Target, an alpha/beta hydrolase from an unclassified Synechococcus: MTPAFGGTVERLQLDLAGHRLGIMLERSGPRTAPLWLLLPALSTVSSRSEWKPLAEAVGDQRQLASLDWPGFGDSDRPAIGYDASLLRSALRAVLSYLHTIHPGRHNGSAGCGSWSPHR

Starting binder, a nanobody numbered sequentially along its chain: QVQLQESGGGLVQAGGSLRLSCAASGHTSSILLMGWFRQAPGKEREFVGAIIWIDGDTSYADSVKDRFTISRDNAKNTVYLEMNNLKPEDTAVYYCAASVAIPIDDEYPSEYLYWGQGTQVTVSS

Backbone model:
């Protein structure tokens, strides 16, 4: 899958509001840099590609992640209802995933300086 | 550009309660995360808690967990910090802050783009 903003792409298989869906996630920037999750606007043509200019502007100063919402972009588009509950489930699952893989900015000894999840 | 204004600070006795407000104005539709920070004299600004604007999910620093609650009023573009069982060590200037992204490292002030002027909370023993 071709990156939308020059990052590394993954398709996450997630259980979202009772549906098993593949959700496209892209991350750019150095893995040790602070990580932002960016949310595409919900429009008829929503996609994570809207973040390409920002990714170019921040360069190596920041790690950026963004998803394609279910039903949009490169994410799965089954014939189901796309409501707020589904979108919240996608957001929470992606946040949980990013918290798992992002070591936090407290660089040093292993296990030291781990980010604190805010759940 | 977003403007944030805190209110509700004051003097309260230990064990008491206080509710802070943070009203957002300007391009508020761009806000994804609101945070509360505090700074006591001679100390660095410290994370208190945060709320993800679109789903209402919250997080808290361990020192205030179970005593402080963050909530929002979508219609008023306002977040609240309800502080209960206040202790003298909670004395600080409280700042609200906003980000247009969701920082995974949300406890660091450098992750927030907009800041209020702060409101003083003083807890007497």
């Amino acid at each position: 899958m071709t990156p939308a903003f020059g990052g590394t792409v993954e398709r996450l298989q997630l259980d979202l509001a009772g549906h098993r869906l593949g959700i496209m996630l892209e991350r750019s920037g150095p893995r040790t840099a602070p990580l932002w999750l960016l949310l595409p606007a919900l429009s008829t043509v929503s996609s994570r590609s809207e973040w390409k200019p920002l990714a170019e502007a921040v360069g190596d100063q920041r790690q950026l992640a963004s998803l394609d919402w279910p039903g949009f972009g490169d994410s799965d588009r089954p014939a189901i209802g796309y409501d707020a509950s589904l979108l919240r489930s996608a957001l929470r699952a992606v946040l949980s995933y990013l918290h798992t893989i992002h070591p936090g900015r407290h660089n040093g000894s292993a296990g030291c300086g781990s980010w604190s999840p805010h759940r | 550009q977003v403007q944030l204004q805190e209110s509700g600070g004051g003097l309260v006795q230990a064990g008491g309660s206080l509710r802070l407000s943070c009203a957002a104005s300007g391009h508020t539709s761009s806000i994804l995360l609101m945070g509360w920070f505090r700074q006591a004299p001679g100390k660095e600004r410290e994370f208190v808690g945060a709320i993800i604007w679109i789903d209402g999910d919250t997080s808290y620093a361990d020192s205030v967990k179970d005593r402080f609650t963050i909530s929002r009023d979508n219609a008023k573009n306002t977040v609240y910090l309800e502080m209960n069982n206040l202790k003298p060590e909670d004395t600080a200037v409280y700042y609200c802050a906003a980000s247009v992204a969701i920082p995974i490292d949300d406890e660091y002030p450098s992750e927030y783009l907009y800041w209020g002027q702060g409101t003083q909370v003083t807890v007497s023993s």

All structures and binding outcomes were computational predictions, not measurements.

## Round 1: I102M and E111L

Judged against the starting design, the binder's CDR3 substitutions I102M and E111L greatly diminished predicted binding and were discarded. Ile102 had paired its backbone with target Leu37 and packed against target Leu37 and Leu39. Glu111 had hydrogen-bonded to target Trp36 and formed salt bridges with target Arg62 and Arg105, which leucine cannot do. The variant could not be placed reliably, leaving its contacts unknown.

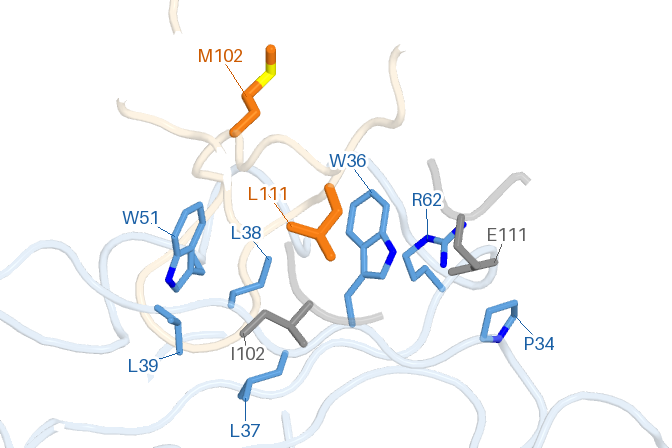
I102M and E111L laid onto the earlier pose near target Trp36, Leu37 and Arg62, with old side chains gray, new ones orange and target residues blue. In every panel, a dashed line is a polar contact in that particular model; the text follows the consensus of the predictions, so the two can differ.

## Round 2: S99N and V100I

Versus the starting design, the S99N and V100I variant was predicted to bind far better, and it became the working design. Neither CDR3 position had held a steady contact. Both now packed against target Trp36, as did binder Leu113, while binder Ala101 gained target Leu38 and binder Ile102 lost target Leu39. Fuller coverage of the large indole ring plausibly explained the improvement.

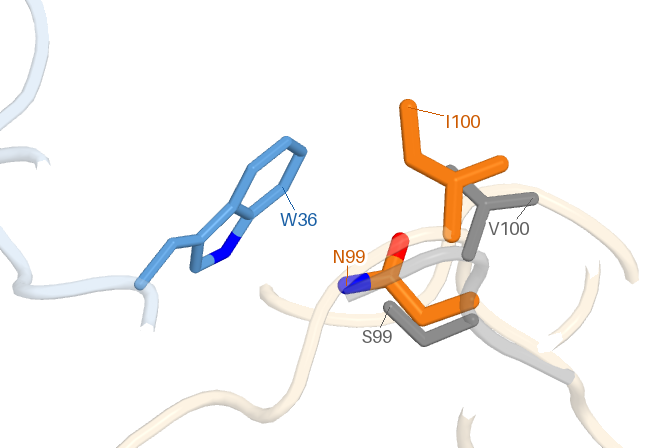
S99N and V100I beside target Trp36.

## Round 3: L33A, D106Y and L113D

L33A, D106Y and L113D brought a predicted gain in complex formation over the working design and were carried forward. Unlike the unengaged aspartate, binder Tyr106 lay along target Gly113, Ser114 and Trp115, hydrogen-bonding to the backbone of the first two. The pose shifted, bringing CDR2 residues Ala50 and Ile52 onto target Trp115, and binder Asp57 onto target Ser116.

This new patch apparently outweighed the loosening of binder Ile100 and Asp113 from target Trp36. Position 33 in CDR1 had no steady contact before or after, but no substitution was tested alone.

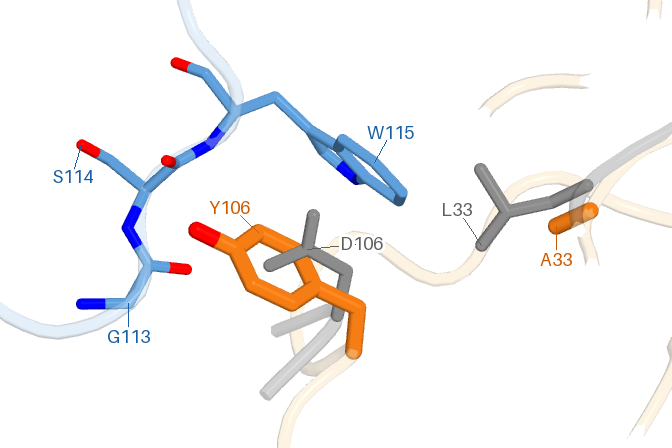
D106Y and L33A with target Gly113, Ser114 and Trp115.

## Round 4: Y108T and S110I

Judged against the working design, Y108T and S110I in CDR3 sharply reduced predicted binding and were dropped. Tyr108 had packed against target Arg105 and hydrogen-bonded to the target His106 backbone, whereas threonine only grazed the arginine. Ile110 lost the serine's faint contacts, and binder Asp105 lost its bond to target Leu35. Removing an aromatic ring from beside the arginine may have loosened the loop.

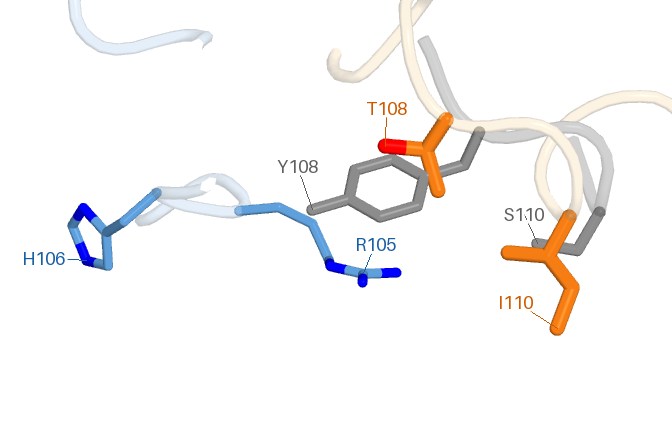
Y108T and S110I with target Arg105 and His106.

## Round 5: I54L and I104L

The I54L and I104L variant was predicted to bind about as well as the working design and was not kept. In CDR2, position 54 exchanged packing against target Leu91 for glancing contacts with target Leu39, Trp69 and Leu91. In CDR3, Leu104 retained the backbone pairing with target Leu35 and added target His99, consistent with a site accepting either isomer.

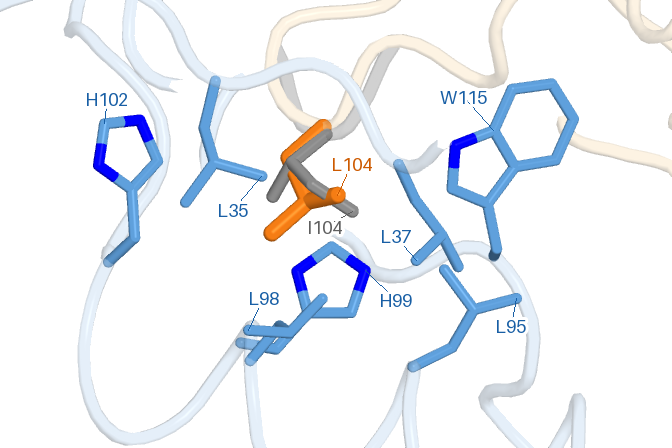
I104L among target Leu35, Leu98, His99 and His102.

## Round 6: S59T and Y106V

S59T and Y106V made essentially no difference to modelled complex formation, so the working design stood. Binder Val106 kept only target Trp115, but Thr59 in CDR2 extended from that tryptophan to target Gly113 and Ser114, hydrogen-bonding to the latter's backbone. Threonine may thus have replaced much of what the tyrosine had supplied.

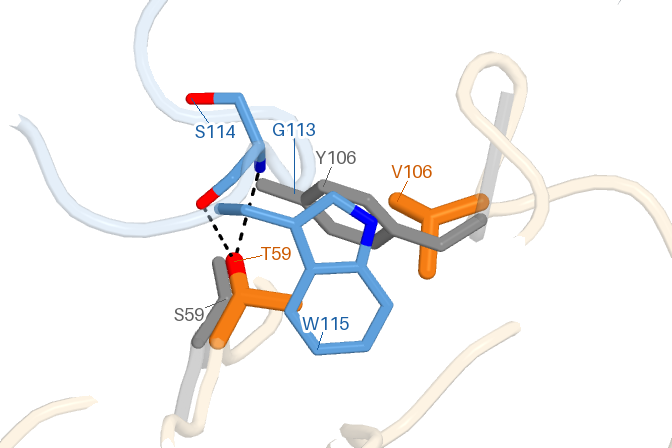
Y106V and S59T with target Gly113, Ser114 and Trp115.

## Round 7: L32S and I54L

Judged against the working design, L32S and I54L conferred improved predicted binding and were adopted. Binder Leu54 added target Trp69 to the existing contact with target Leu91, while Ser32 in CDR1 largely withdrew from target Leu39. Better hydrophobic packing may have helped, but I54L had brought no gain alongside I104L, so L32S or the combination could have mattered.

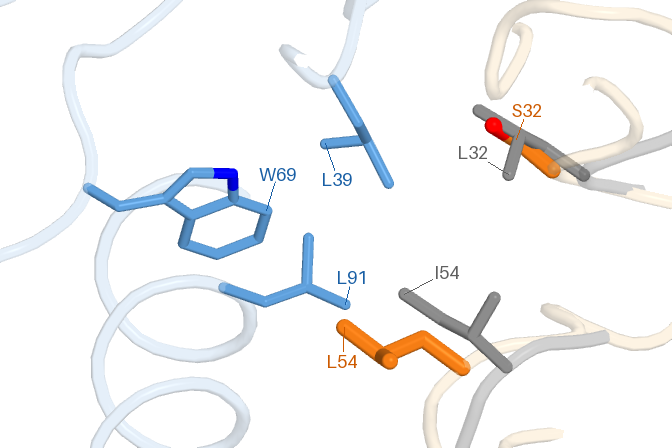
I54L and L32S with target Leu39, Trp69 and Leu91.

## Round 8: I52Y and L54R

Versus the working design, the I52Y and L54R variant was predicted to bind far worse and was rejected. Binder Arg54 merely brushed target Trp69 and Leu91, placing a charge in hydrophobic surroundings. Binder Tyr52 gained target Leu95 and a hydrogen bond to target Trp115, but binder Ile102 and Pro103 lost that tryptophan. Either the charge or crowding by tyrosine could have been responsible.

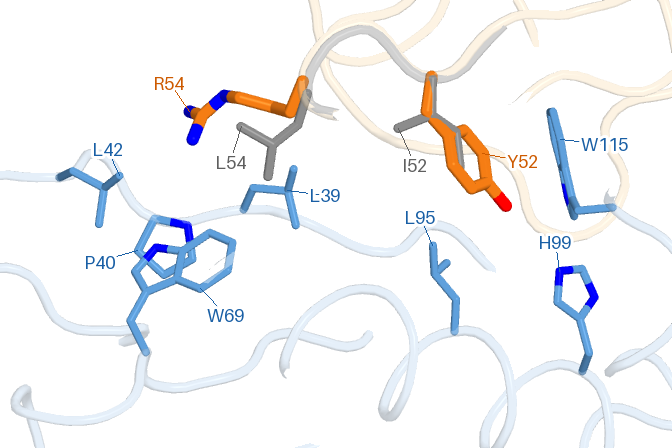
I52Y and L54R with target Trp69, Leu95 and Trp115.

## Round 9: A101T and D105R

The predicted consequence of A101T and D105R was a large loss in complex formation, and the working design was retained. Binder Thr101 preserved the packing against target Trp36 and Leu38. Binder Asp105 had hydrogen-bonded to target His102 and the backbones of target Leu35 and Arg105; its longer, oppositely charged replacement made only marginal contacts. That broken network seemed the likelier cause.

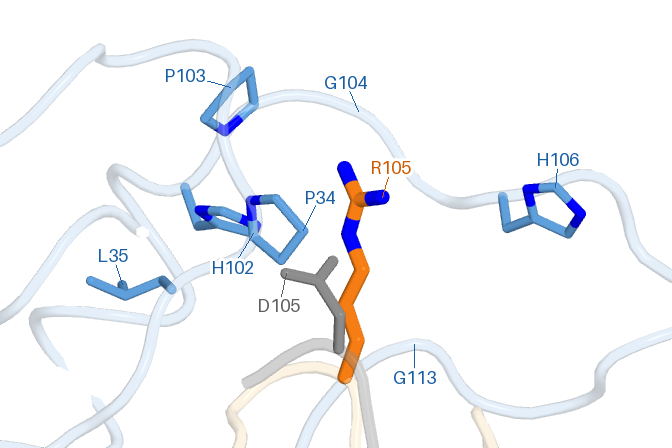
D105R near target Leu35, His102 and Gly104.

## Round 10: D55S, T58L and E107Y

Judged against the working design, D55S, T58L and E107Y conferred no appreciable change in predicted binding and were set aside. Binder Ser55 stayed against target Arg88 but lost the salt bridge to target Arg92. At two previously peripheral binder positions, Leu58 paired its backbone with target Ser116, and Tyr107 packed against target Ala110 and Cys112. Gains and losses may have cancelled.

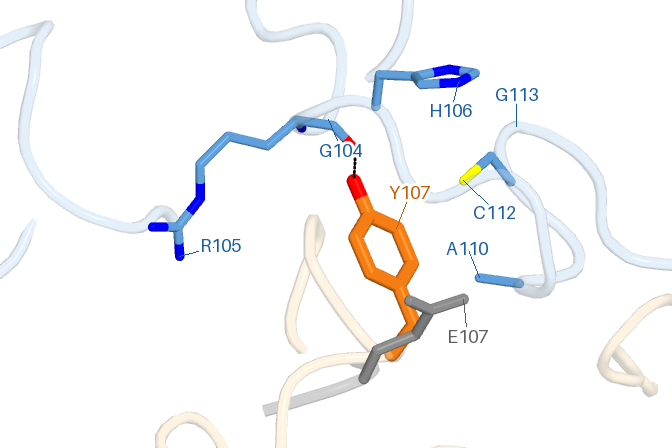
E107Y beside target Ala110 and Cys112.

## Round 11: T58I and Y108F

With T58I and Y108F, the nanobody was expected to bind about as well as the working design, which stayed unchanged. Binder position 58 lost only a faint contact with target Trp115. Binder Phe108 kept the packing against target Arg105 without the tyrosine's hydrogen bond, suggesting that the ring mattered more than the hydroxyl.

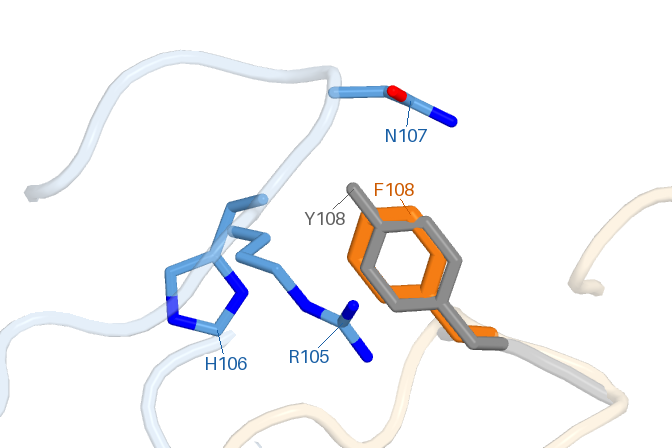
Y108F beside target Arg105, His106 and Asn107.

## Round 12: A50M and D105Y

A50M and D105Y produced a loss in computed complex formation relative to the working design and were discarded. Binder Tyr105 added packing and still bonded to target His102, but lacked the aspartate's two bonds to the target backbone. Binder Met50 lost the alanine's contact with target Trp115, and binder Ile52 and Ile102 also disengaged from it. Extra bulk at either site may have been to blame.

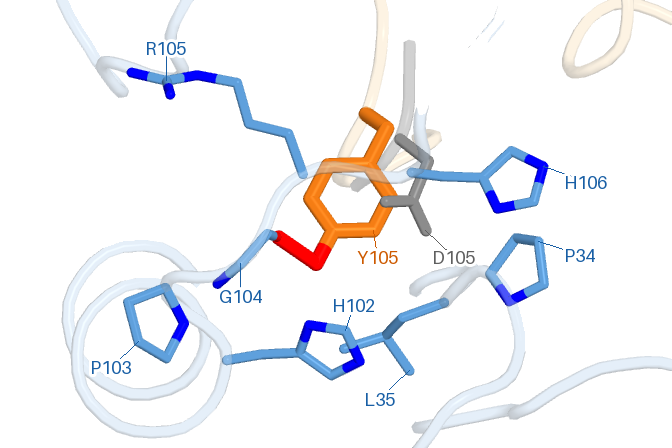
D105Y among target Pro34, Leu35, His102 and Arg105.

## Round 13: A101V, I102N and Y106L

Judged against the working design, A101V, I102N and Y106L greatly weakened predicted binding and were rejected. No dependable pose emerged. Binder Ala101 had rested against target Trp36 and Leu38, binder Ile102 among target Leu37, Leu39, Leu91 and Trp115, and binder Tyr106 along target Gly113 to Trp115. Polar asparagine probably suited the isoleucine's hydrophobic site poorly, though its effect was not isolated.

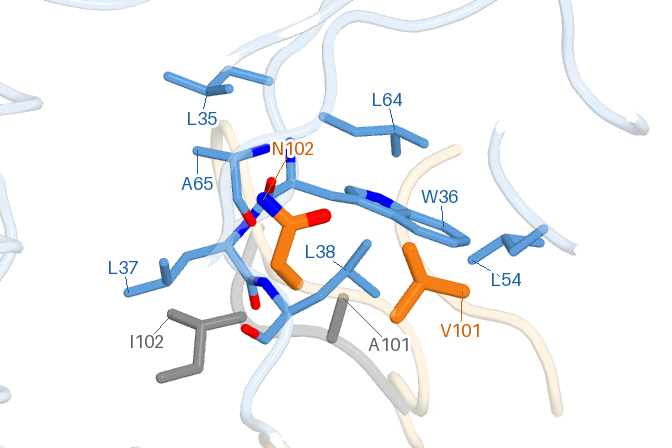
I102N and A101V laid onto the earlier pose near target Trp36, Leu37 and Leu38.

## Round 14: D55E and I104L

Versus the working design, the D55E and I104L variant was predicted to bind about equally well and was not adopted. Binder Glu55 preserved the salt bridge with target Arg92, and binder Leu104 again kept its backbone pairing while adding target His99. Conserving charge and hydrophobicity apparently sufficed, and the extra contacts brought no evident benefit.

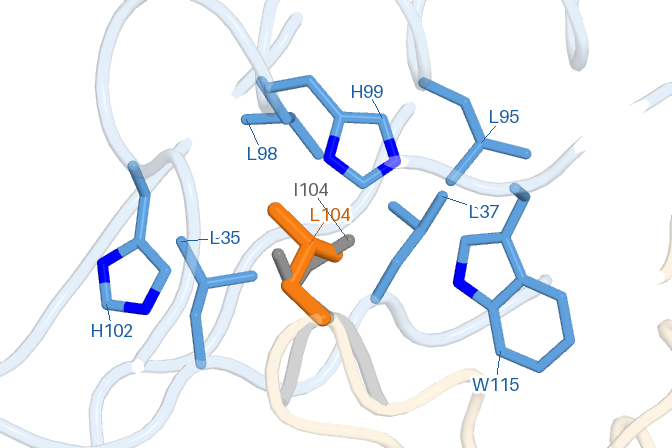
I104L with target Leu35, Leu98, His99 and His102.

## Round 15: Y106F and E107N

Y106F and E107N made no real difference to predicted complex formation, leaving the working design in place. Binder Phe106 still covered target Gly113 to Trp115 without the tyrosine's hydrogen bonds, while binder Asn107 firmed up a faint contact with target Cys112. The hydroxyl appeared dispensable, at least in this pairing.

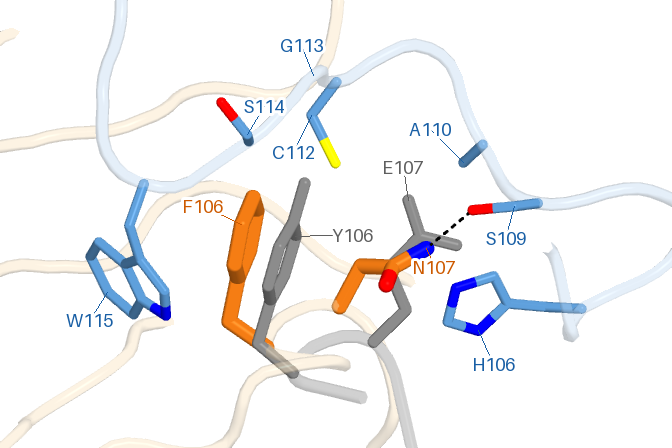
Y106F and E107N with target Cys112, Gly113, Ser114 and Trp115.

## Round 16: I51V, P103I and Y108F

Judged against the working design, I51V, P103I and Y108F conferred diminished predicted binding and were dropped. Binder Val51 remained peripheral, binder Ile103 kept the backbone bond to target Trp115, and binder Phe108 still packed against target Arg105. However, binder Ile104 lost target Leu98, and binder Tyr106 lost its bond to target Gly113. Since Y108F had been tolerated earlier, losing proline's constraint on CDR3 was a plausible cause.

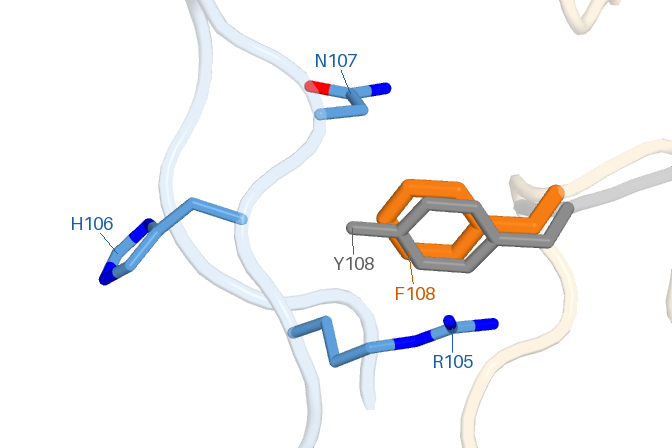
Y108F with target Arg105, His106 and Asn107.

## The final design

The best design came from round 7, carried L32S, L33A, I54L, S99N, V100I, D106Y and L113D, and was predicted to bind far better than the starting nanobody.

Final sequence: QVQLQESGGGLVQAGGSLRLSCAASGHTSSISAMGWFRQAPGKEREFVGAIIWLDGDTSYADSVKDRFTISRDNAKNTVYLEMNNLKPEDTAVYYCAANIAIPIDYEYPSEYDYWGQGTQVTVSS

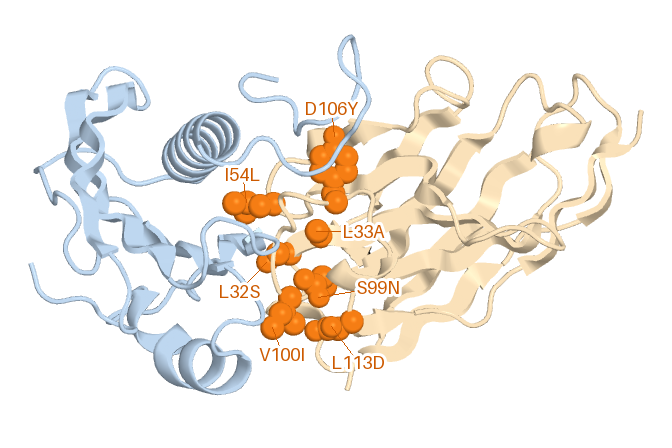
The final complex, with the target pale blue, the binder pale orange and side chains differing from the start as orange spheres.

## What the predictions favored

The predictions favored a CDR3 that paired with the target strand at Leu35 and Leu37 through the backbones of binder positions 104 and 102. On the binder, this went with isoleucine at 102, proline at 103, isoleucine or leucine at 104, and a short, hydrogen-bonding aspartate at 105.

Around this core, they favored covering target Trp36 with binder Asn99 and Ala101, and target Trp115 with binder Ala50, Ile52 and an aromatic residue at 106, where valine also served alongside Thr59. Binder Leu54 suited target Trp69 and Leu91, and a ring at binder position 108 suited target Arg105. Binder Glu111 paired with target Arg62 and binder Asp55 with target Arg92, although the latter bridge was expendable in one combination.

The changes to avoid, each inferred from combined substitutions, were a positive charge at binder position 54, methionine or asparagine at 102, bulky residues at 105, added bulk at 50 or 52, and removal of the proline at 103, the ring at 108 or the acid at 111.